# Tuning a nanobody against an AraC family transcriptional regulator

The target, an AraC family transcriptional regulator from Bacillota (possibly a single domain of it), has this sequence: MSFYHILEYIDSHSSEPLEVQELARLCHMSYSHFAKLFRENYGRSCKEYIKYIRLNKAQDLLVNSDLDIDYIAQETGFYDSSHFIRQYKSWRGITPKQERKFIVS

The starting binder is a nanobody of 118 residues: QVQLVEYGGGSVQAGGYLRLSCVASGSVSSIYETGWYRQAPGKERELVASIRSSGRIRYADSVKGRFTISRDNAKNTVYLQMNSLKPEDTAVYYCAAWVKDPFGDQYWGQGTQVTVSS

Backbone model:
């Protein structure tokens, strides 16, 4: 797989376990080379990209459904609900529960 | 890269009013949401009001009917008009913006103090 298709691959597989070492292998690169090239092209780590893709998909589910917070964390690839809530709040400044409360206008 | 600068904080008596301004500079065309958040001593930061590039507006229940968020795109400025202020509105108010990019980047102002005396 070409390195320049890696973001599309990550987006399509974000709900599954994603190891940066495996992504590097898919691109026919060492971990070190992949990590360097990713940072050179995008200014941030691949792990950060995976996190924010998951958070964006979780926000879509929060806005468009009544799904349980624990279920959303699982469906978007987060380790557990506590981790999801902390990461979401760090990103959005409010918890997933608060985000959902403010969507209805 | 977005920079946010807040103006308009201060001290007022209960029942008074203040207008906060958030001026954005840099890559402002990439902003899709701007909001006002507040944090009182010993409390968690909370959303006060936000406005999306689509025009969608949200308010916390505690400020509905008293606060109004608005945007002036020509000046790259988002305002918070705060009327009928109460002592419980006392907090540091922060402007925040979210941009369209692959990393969900967010930018925050330094905060401005609002103090409401009874």
């Amino acid at each position: 797989m070409s390195f320049y298709h890696i973001l599309e691959y990550i987006d399509s597989h974000s709900s599954e376990p994603l190891e940066v070492q495996e992504l590097a292998r898919l691109c026919h690169m060492s971990y070190s080379h992949f990590a360097k090239l990713f940072r050179e092209n995008y200014g941030r780590s691949c792990k950060e990209y995976i996190k924010y893709i998951r958070l964006n998909k979780a926000q879509d589910l929060l806005v468009n459904s009544d799904l349980d917070i624990d279920y959303i964390a699982q469906e978007t690839g987060f380790y557990d609900s506590s981790h999801f809530i902390r990461q979401y709040k760090s990103w959005r400044g409010i918890t997933p529960k608060q985000e959902r409360k403010f969507i209805v206008s | 890269q977005v920079q946010l600068v807040e103006y308009g904080g201060g001290s007022v008596q209960a029942g008074g009013y203040l207008r906060l301004s958030c001026v954005a500079s840099g890559s402002v065309s990439s902003i899709y949401e701007t909001g006002w958040y507040r944090q009182a001593p010993g409390k968690e930061r909370e959303l006060v009001a936000s406005i999306r590039s689509s025009g969608r507006i949200r308010y916390a229940d505690s400020v509905k009917g008293r606060f109004t968020i608005s945007r002036d795109n020509a000046k790259n400025t988002v305002y918070l008009q705060m009327n009928s202020l109460k002592p419980e509105d006392t907090a540091v108010y922060y402007c925040a913006a979210w941009v369209k990019d692959p990393f969900g980047d967010q930018y925050w102002g330094q905060g401005t103090q609002v103090t409401v005396s009874s």

Residues are numbered sequentially along each chain, without an antibody numbering scheme. All structures here, and all gains, losses and ties in binding, are computed rather than measured.

The site is largely helical. At the start, the binder's CDR3 loop lies against the target's Tyr42, Arg44, Glu48, Tyr49 and Trp91. CDR1 reaches the target's Arg92, while CDR2 and the framework meet its C-terminal stretch around Glu99 and Phe102. Each mutant carries one substitution and is compared with the baseline, the best design so far.

## 1. Glu33 to His

Glu33 to His: a much worse binder, by prediction. In CDR1, Glu33 forms a salt bridge with the target's Arg92, and the mutant has no reliable modelled pose. Histidine is shorter and mostly uncharged, so loss of the charge pairing is a likely cause. Glu33 stays.

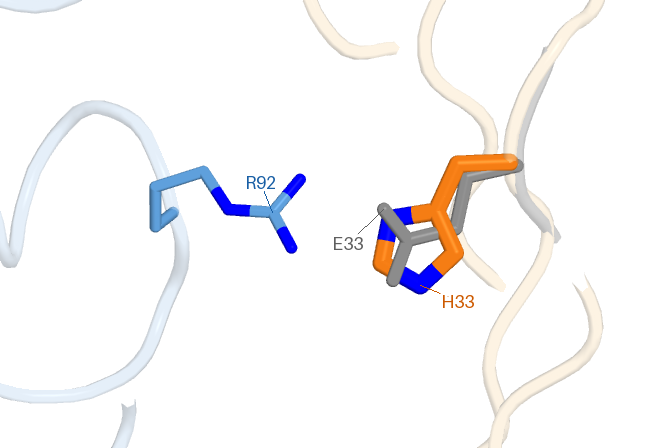
Glu33 to His near the target's Arg92, with the mutant laid onto the baseline's pose, the old side chain gray, the new one orange and target residues blue. The close-ups each come from a single predicted structure, whose polar contacts are dashed; a bond that most other predictions lack is treated as absent in the text.

## 2. Tyr32 to Met

In modelled binding, Tyr32 to Met makes the binder inferior to the baseline. This CDR1 tyrosine only grazes the target's Trp91 and Arg92, yet the methionine mutant cannot be placed with confidence. The ring may support the loop in a way that a flexible chain cannot, and it is retained.

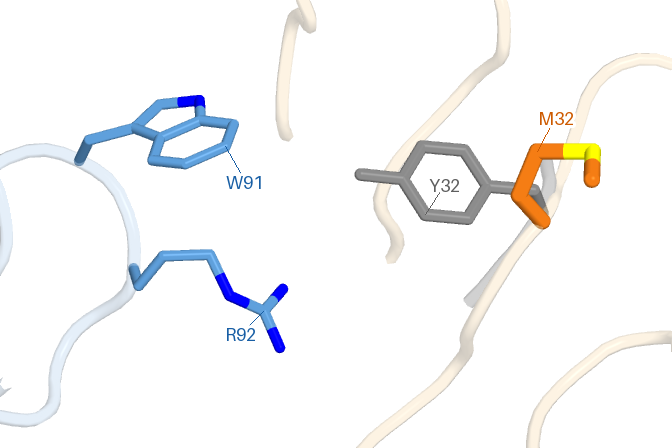
Tyr32 to Met, with the target's Trp91 and Arg92.

## 3. Tyr59 to Arg

Bearing the Tyr59 to Arg substitution, the binder is predicted to bind about as strongly as before. In CDR2, the tyrosine brushes the target's Phe102, and the arginine brushes its Ile103. Such marginal contact probably explains the tolerance for a new charge. The baseline is unchanged.

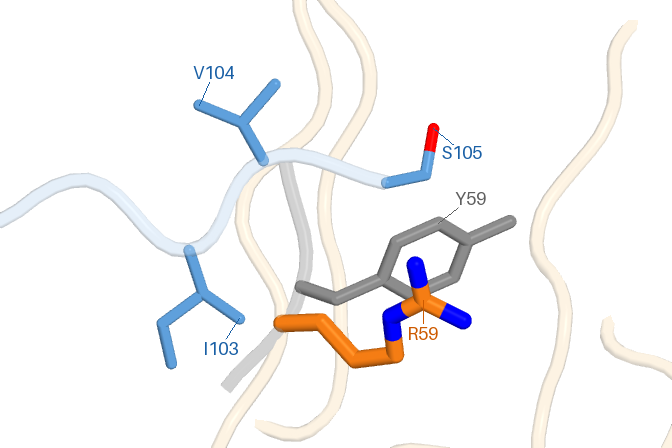
Tyr59 to Arg, with the target's Ile103, Val104 and Ser105.

## 4. Gln106 to Tyr

Computed binding by the Gln106 to Tyr mutant trails that of the baseline. Gln106, in CDR3, rests against the target's Trp91 and hydrogen-bonds to the backbone of Ser90 and Trp91. The mutant's pose is uncertain, but a rigid ring plausibly cannot reproduce the bonds made by a slender amide. The glutamine remains.

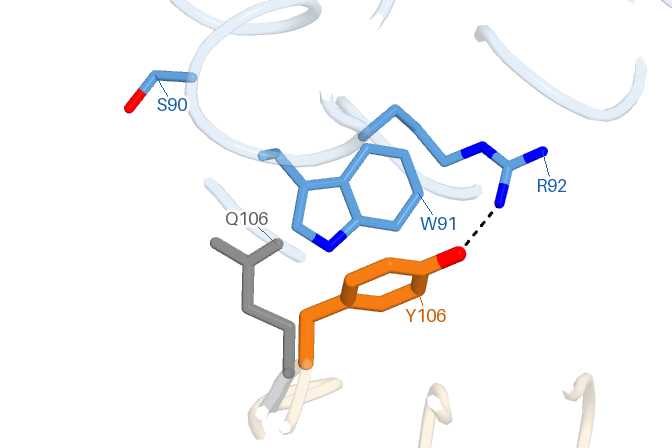
Gln106 to Tyr, with the target's Ser90, Trp91 and Arg92.

## 5. Ile57 to Val

Ile57 to Val: no appreciable change in predicted binding. The CDR2 isoleucine skims the target's terminal Ser105, and valine settles more closely against it. Both side chains are branched and nonpolar, and snugger contact with a chain end seems to be worth little. Ile57 is kept.

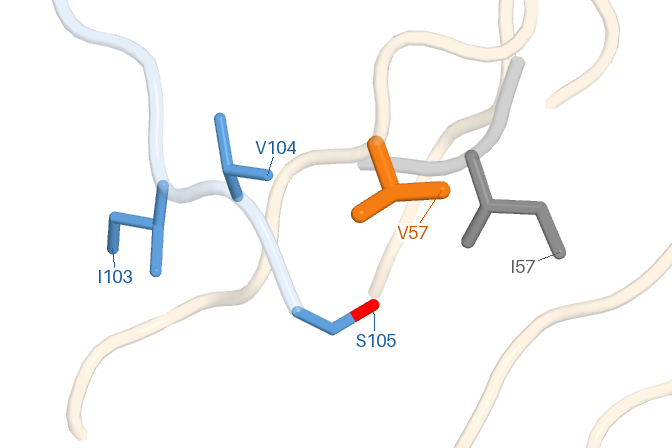
Ile57 to Val, with the target's Ile103, Val104 and Ser105.

## 6. Tyr32 to Asp

With Tyr32 to Asp, the binder is expected to be inferior to the baseline. The tyrosine's light contact with the target's Trp91 and Arg92 gives way to an undetermined pose. Although aspartate could in principle pair with that arginine, charge apparently does not replace the ring. The substitution is dropped.

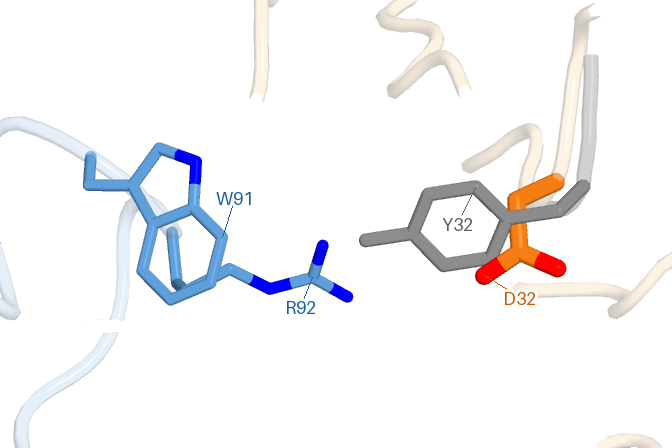
Tyr32 to Asp, with the target's Trp91 and Arg92.

## 7. Arg58 to Tyr

Carrying Arg58 to Tyr, the binder holds the target with roughly unchanged predicted strength. Arg58, in CDR2, forms a salt bridge with the target's Glu99 and leans on Phe102, but it also sits near the like-charged Arg92. Tyrosine keeps the Phe102 contact and sheds both the attraction and the repulsion.

Elsewhere, the binder's Ile57 gains a backbone hydrogen bond with the target's Ile103, while the binder's Gln106 loses its bond to Ser90. These changes may cancel out, and Arg58 stays.

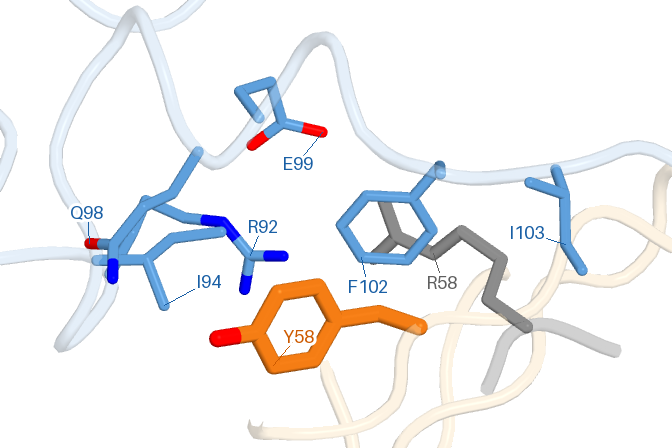
Arg58 to Tyr, with target residues including Arg92, Glu99 and Phe102.

## 8. Phe103 to Tyr

Predicted binding by the Phe103 to Tyr mutant falls short of the baseline's. This CDR3 phenylalanine nestles among the target's Phe38, Tyr42, Arg44, Glu48 and Tyr49. Adding just a hydroxyl leaves no dependable pose, suggesting that the pocket has little room for it or no partner to bond with it. Phe103 is retained.

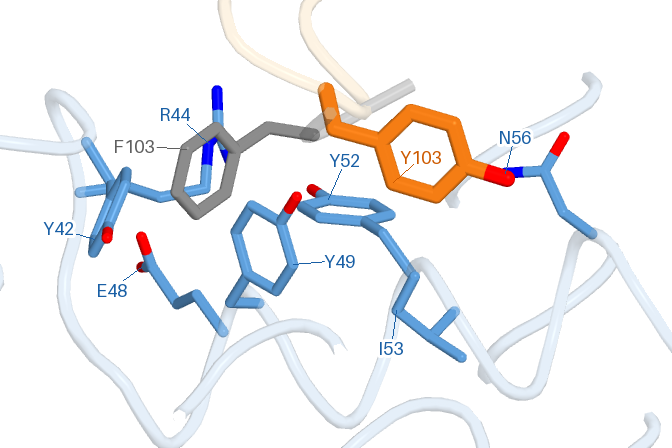
Phe103 to Tyr, with target residues including Tyr42, Arg44, Glu48 and Tyr49.

## 9. Trp98 to Phe

Trp98 to Phe: a better binder, as modelled. The CDR3 tryptophan lies against the target's Trp91 and Arg92 and hydrogen-bonds to the Trp91 backbone. Phenylalanine keeps only the Arg92 contact, and the binder's Gln106 loses its bond to the target's Ser90. However, the binder's Tyr32 gains a hydrogen bond to the target's Gln59, so the smaller ring may let neighbouring loops settle more favourably. This mutant becomes the baseline.

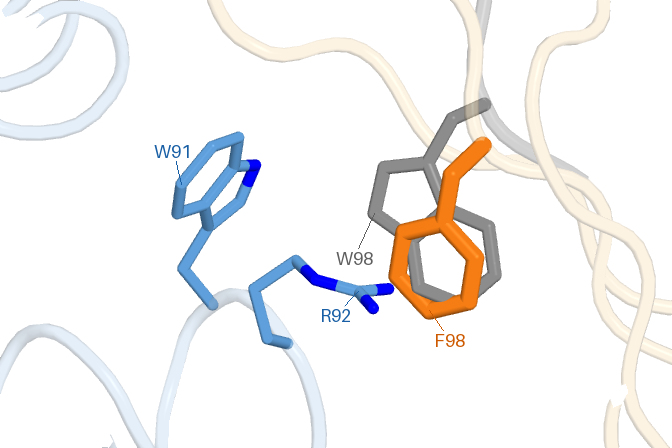
Trp98 to Phe, with the target's Trp91 and Arg92.

## 10. Tyr32 to Gly

As for predicted binding, Tyr32 to Gly leaves the binder far inferior to the baseline. Tyr32 now both touches and hydrogen-bonds to the target's Gln59. Glycine removes the side chain and adds backbone flexibility, and no trustworthy pose emerges. Together with the methionine and aspartate results, this suggests that the position needs aromatic bulk. Tyr32 stays.

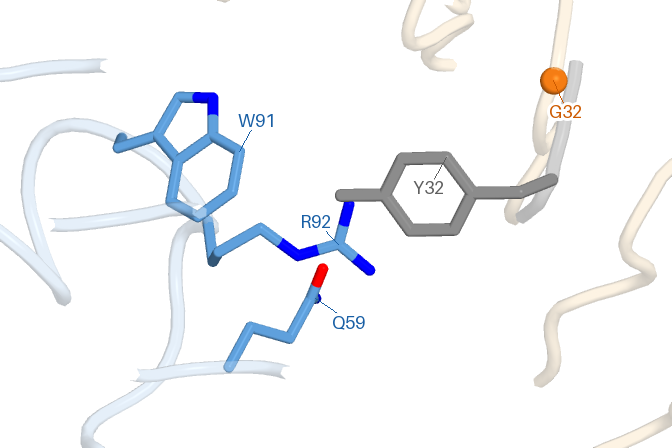
Tyr32 to Gly, with the target's Gln59, Trp91 and Arg92.

## 11. Phe103 to Glu

With the Phe103 to Glu substitution, the binder is computed to bind much less strongly. The ring's contacts with the target's Tyr42, Arg44, Glu48 and Tyr49 give way to an unresolved pose. Glutamate probably forfeits the aromatic packing while bringing a negative charge close to Glu48. It is not carried forward.

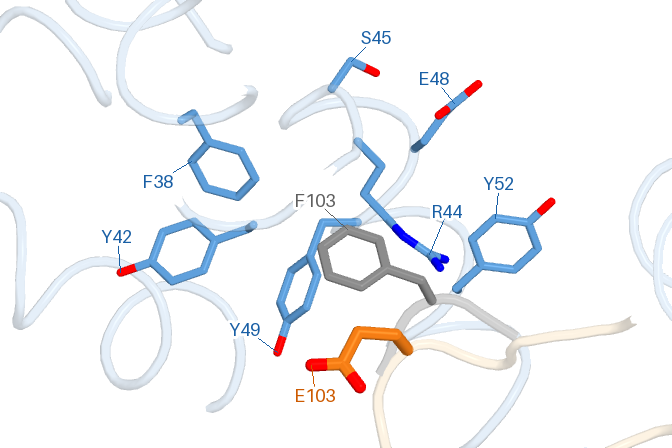
Phe103 to Glu, with target residues including Tyr42, Arg44, Glu48 and Tyr49.

## 12. Arg52 to Phe

Modelled binding by the Arg52 to Phe mutant lags behind the baseline's. In this baseline, CDR2's Arg52 forms a salt bridge with the target's Glu99 while lying near the like-charged Arg92. Phenylalanine would remove both interactions, and its placement is uncertain. The lost pairing or a poorly fitting ring could be responsible. Arg52 remains.

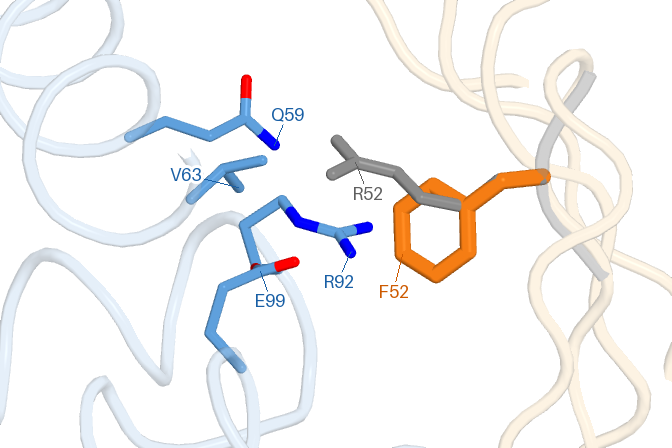
Arg52 to Phe, with the mutant laid onto the baseline's pose near the target's Gln59, Val63, Arg92 and Glu99.

## 13. Pro102 to Leu

Pro102 to Leu: a better predicted binder. In CDR3, the proline sits against the target's Tyr49, whereas leucine reaches its Tyr42. A longer nonpolar side chain plausibly suits this aromatic patch, and removing proline also frees the backbone.

The binder's Gln106 regains its bond to the target's Ser90, although the binder's Tyr32 loses its bond to Gln59. Leu102 joins Phe98 in the baseline.

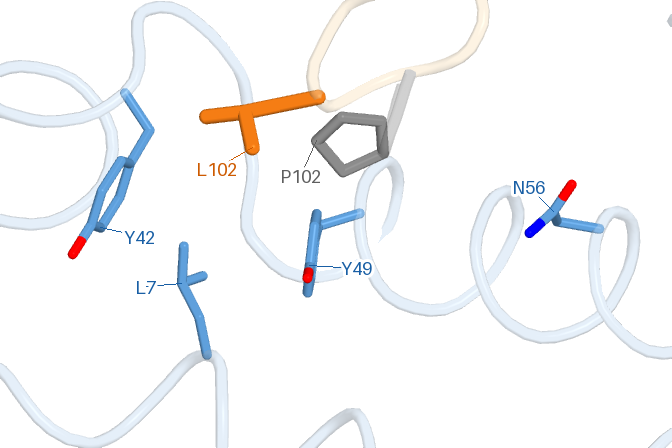
Pro102 to Leu, with the target's Leu7, Tyr42, Tyr49 and Asn56.

## 14. Asp105 to Glu

In computed binding, Asp105 to Glu puts the binder on par with the baseline. Either acid at this CDR3 position forms a salt bridge with the target's Arg44, whose flexible side chain can presumably accommodate the extra length. Contacts shift elsewhere with no net benefit, so Asp105 stays.

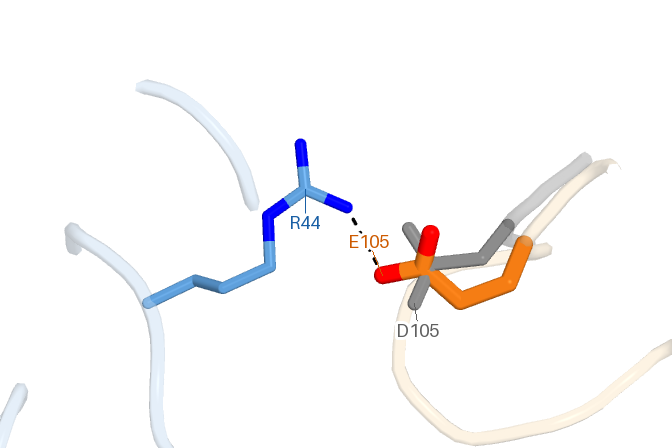
Asp105 to Glu, with the target's Arg44.

## 15. Phe103 to Trp

Bearing Phe103 to Trp, the binder is expected to bind less strongly. Tryptophan meets the same target residues as phenylalanine, namely Tyr42, Arg44, Glu48 and Tyr49, so these contacts do not explain the decline. Taken with the tyrosine and glutamate mutants, it suggests a pocket that prefers a compact, wholly nonpolar ring. Phe103 is kept.

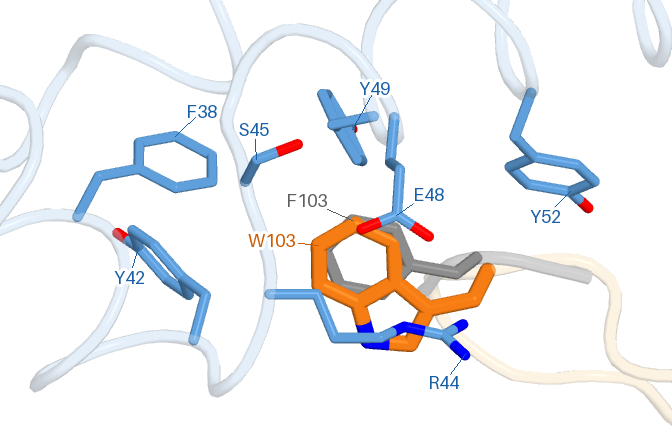
Phe103 to Trp, with target residues including Tyr42, Arg44, Glu48 and Tyr49.

## 16. Gly104 to Phe

Predicted binding by the Gly104 to Phe mutant surpasses that of the baseline. This CDR3 glycine offers only a backbone hydrogen bond to the target's Trp91. Phenylalanine preserves it and adds a ring that fits against the target's Tyr52, Ile53, Asn56 and Trp91, apparently filling a vacant, largely hydrophobic space. The binder's Tyr32 also recovers its bond to the target's Gln59. Phe104 is carried forward.

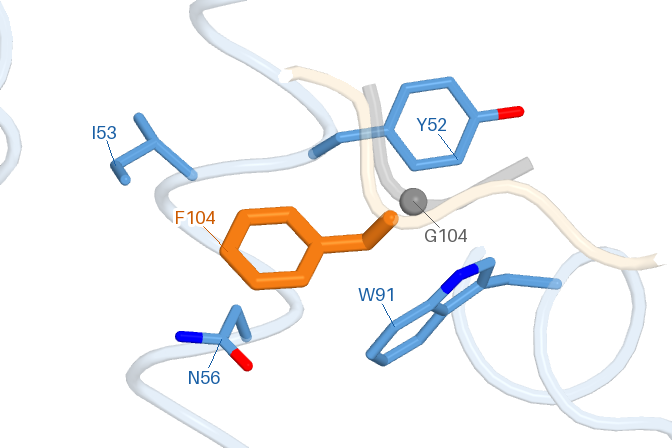
Gly104 to Phe, with the target's Tyr52, Ile53, Asn56 and Trp91.

## 17. Ser54 to Asp

Ser54 to Asp: a better binder, by computation. Neither side chain at this CDR2 position makes lasting contact with the target, so the effect is probably indirect. Nearby, the binder's Arg52 trades its salt bridge with the target's Glu99 for contact with Val63. The binder's Gly55 gains a hydrogen bond to the target's Ser105, and the binder's Arg56 gains one to the Val63 backbone. Aspartate may steady this arginine-rich loop in a useful shape, and it enters the baseline.

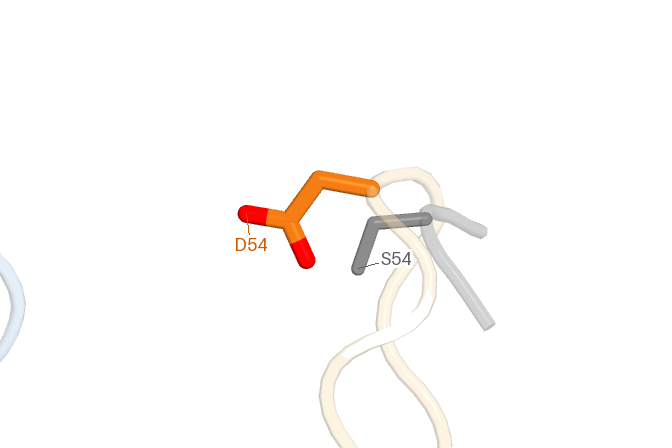
Ser54 to Asp, with no target residue close enough to be drawn.

## 18. Phe98 to Asp

In predicted binding, Phe98 to Asp makes the binder inferior to the baseline. Aspartate maintains contact with the target's Arg92 and even adds a salt bridge to it. However, the binder's Lys100 loses its hydrogen bond to the target's Asn56 and its salt bridge with Asp60, and the binder's Arg58 leaves the target's Ile94. The new charge pair apparently cannot make up for these losses and the missing ring. Phe98 stays.

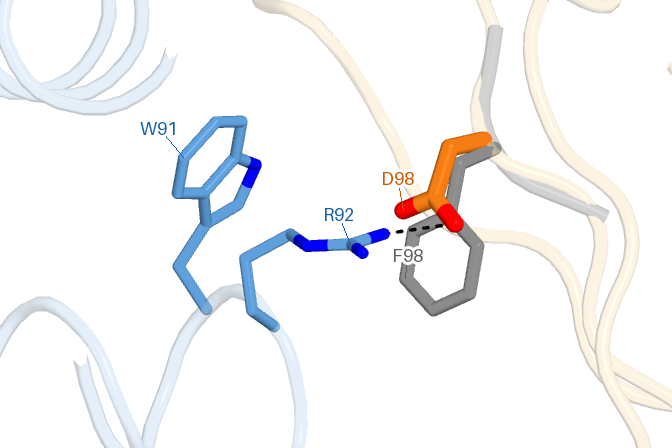
Phe98 to Asp, with the target's Trp91 and Arg92.

## The resulting design

The best design combines Trp98 to Phe, Pro102 to Leu, Gly104 to Phe and Ser54 to Asp. It is predicted to bind far better than the starting nanobody, and its interface is modelled with confidence.

Its sequence is: QVQLVEYGGGSVQAGGYLRLSCVASGSVSSIYETGWYRQAPGKERELVASIRSDGRIRYADSVKGRFTISRDNAKNTVYLQMNSLKPEDTAVYYCAAFVKDLFFDQYWGQGTQVTVSS

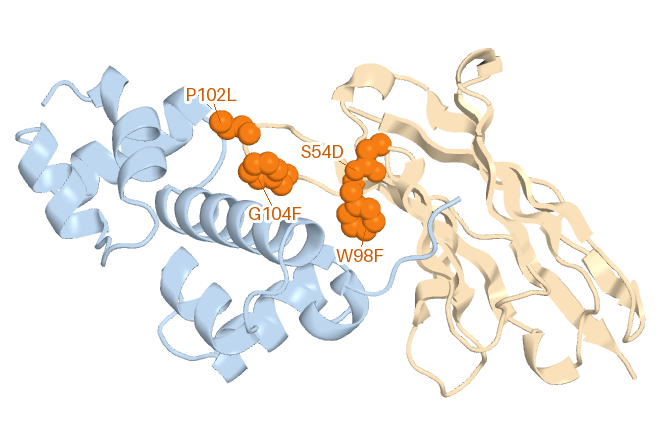
The final complex, with the target pale blue, the binder pale orange and the side chains that differ from the start shown as orange spheres.

## What this target wants from a binder

The predictions favor a hydrophobic CDR3 surface: leucine at binder position 102 against the target's Tyr42 and Tyr49, phenylalanine at 103 in the adjoining pocket, and phenylalanine at 104 against the target's Tyr52, Ile53 and Trp91. At binder position 98, phenylalanine is preferred beside the target's Arg92.

Around this core, they favor keeping the binder's Glu33 opposite the target's Arg92 and the binder's Tyr32 beside Gln59. Either acid serves at binder position 105, facing the target's Arg44. In CDR2, Arg52 and Asp54 are favored, while positions 57 to 59 tolerate the substitutions tried.

The changes to avoid, by these predictions, are losing the ring at binder position 32 or the acid at 33, putting a larger or more polar side chain at 103, and introducing phenylalanine at 52, aspartate at 98 or tyrosine at 106. An added salt bridge alone does not ensure better predicted binding to this target.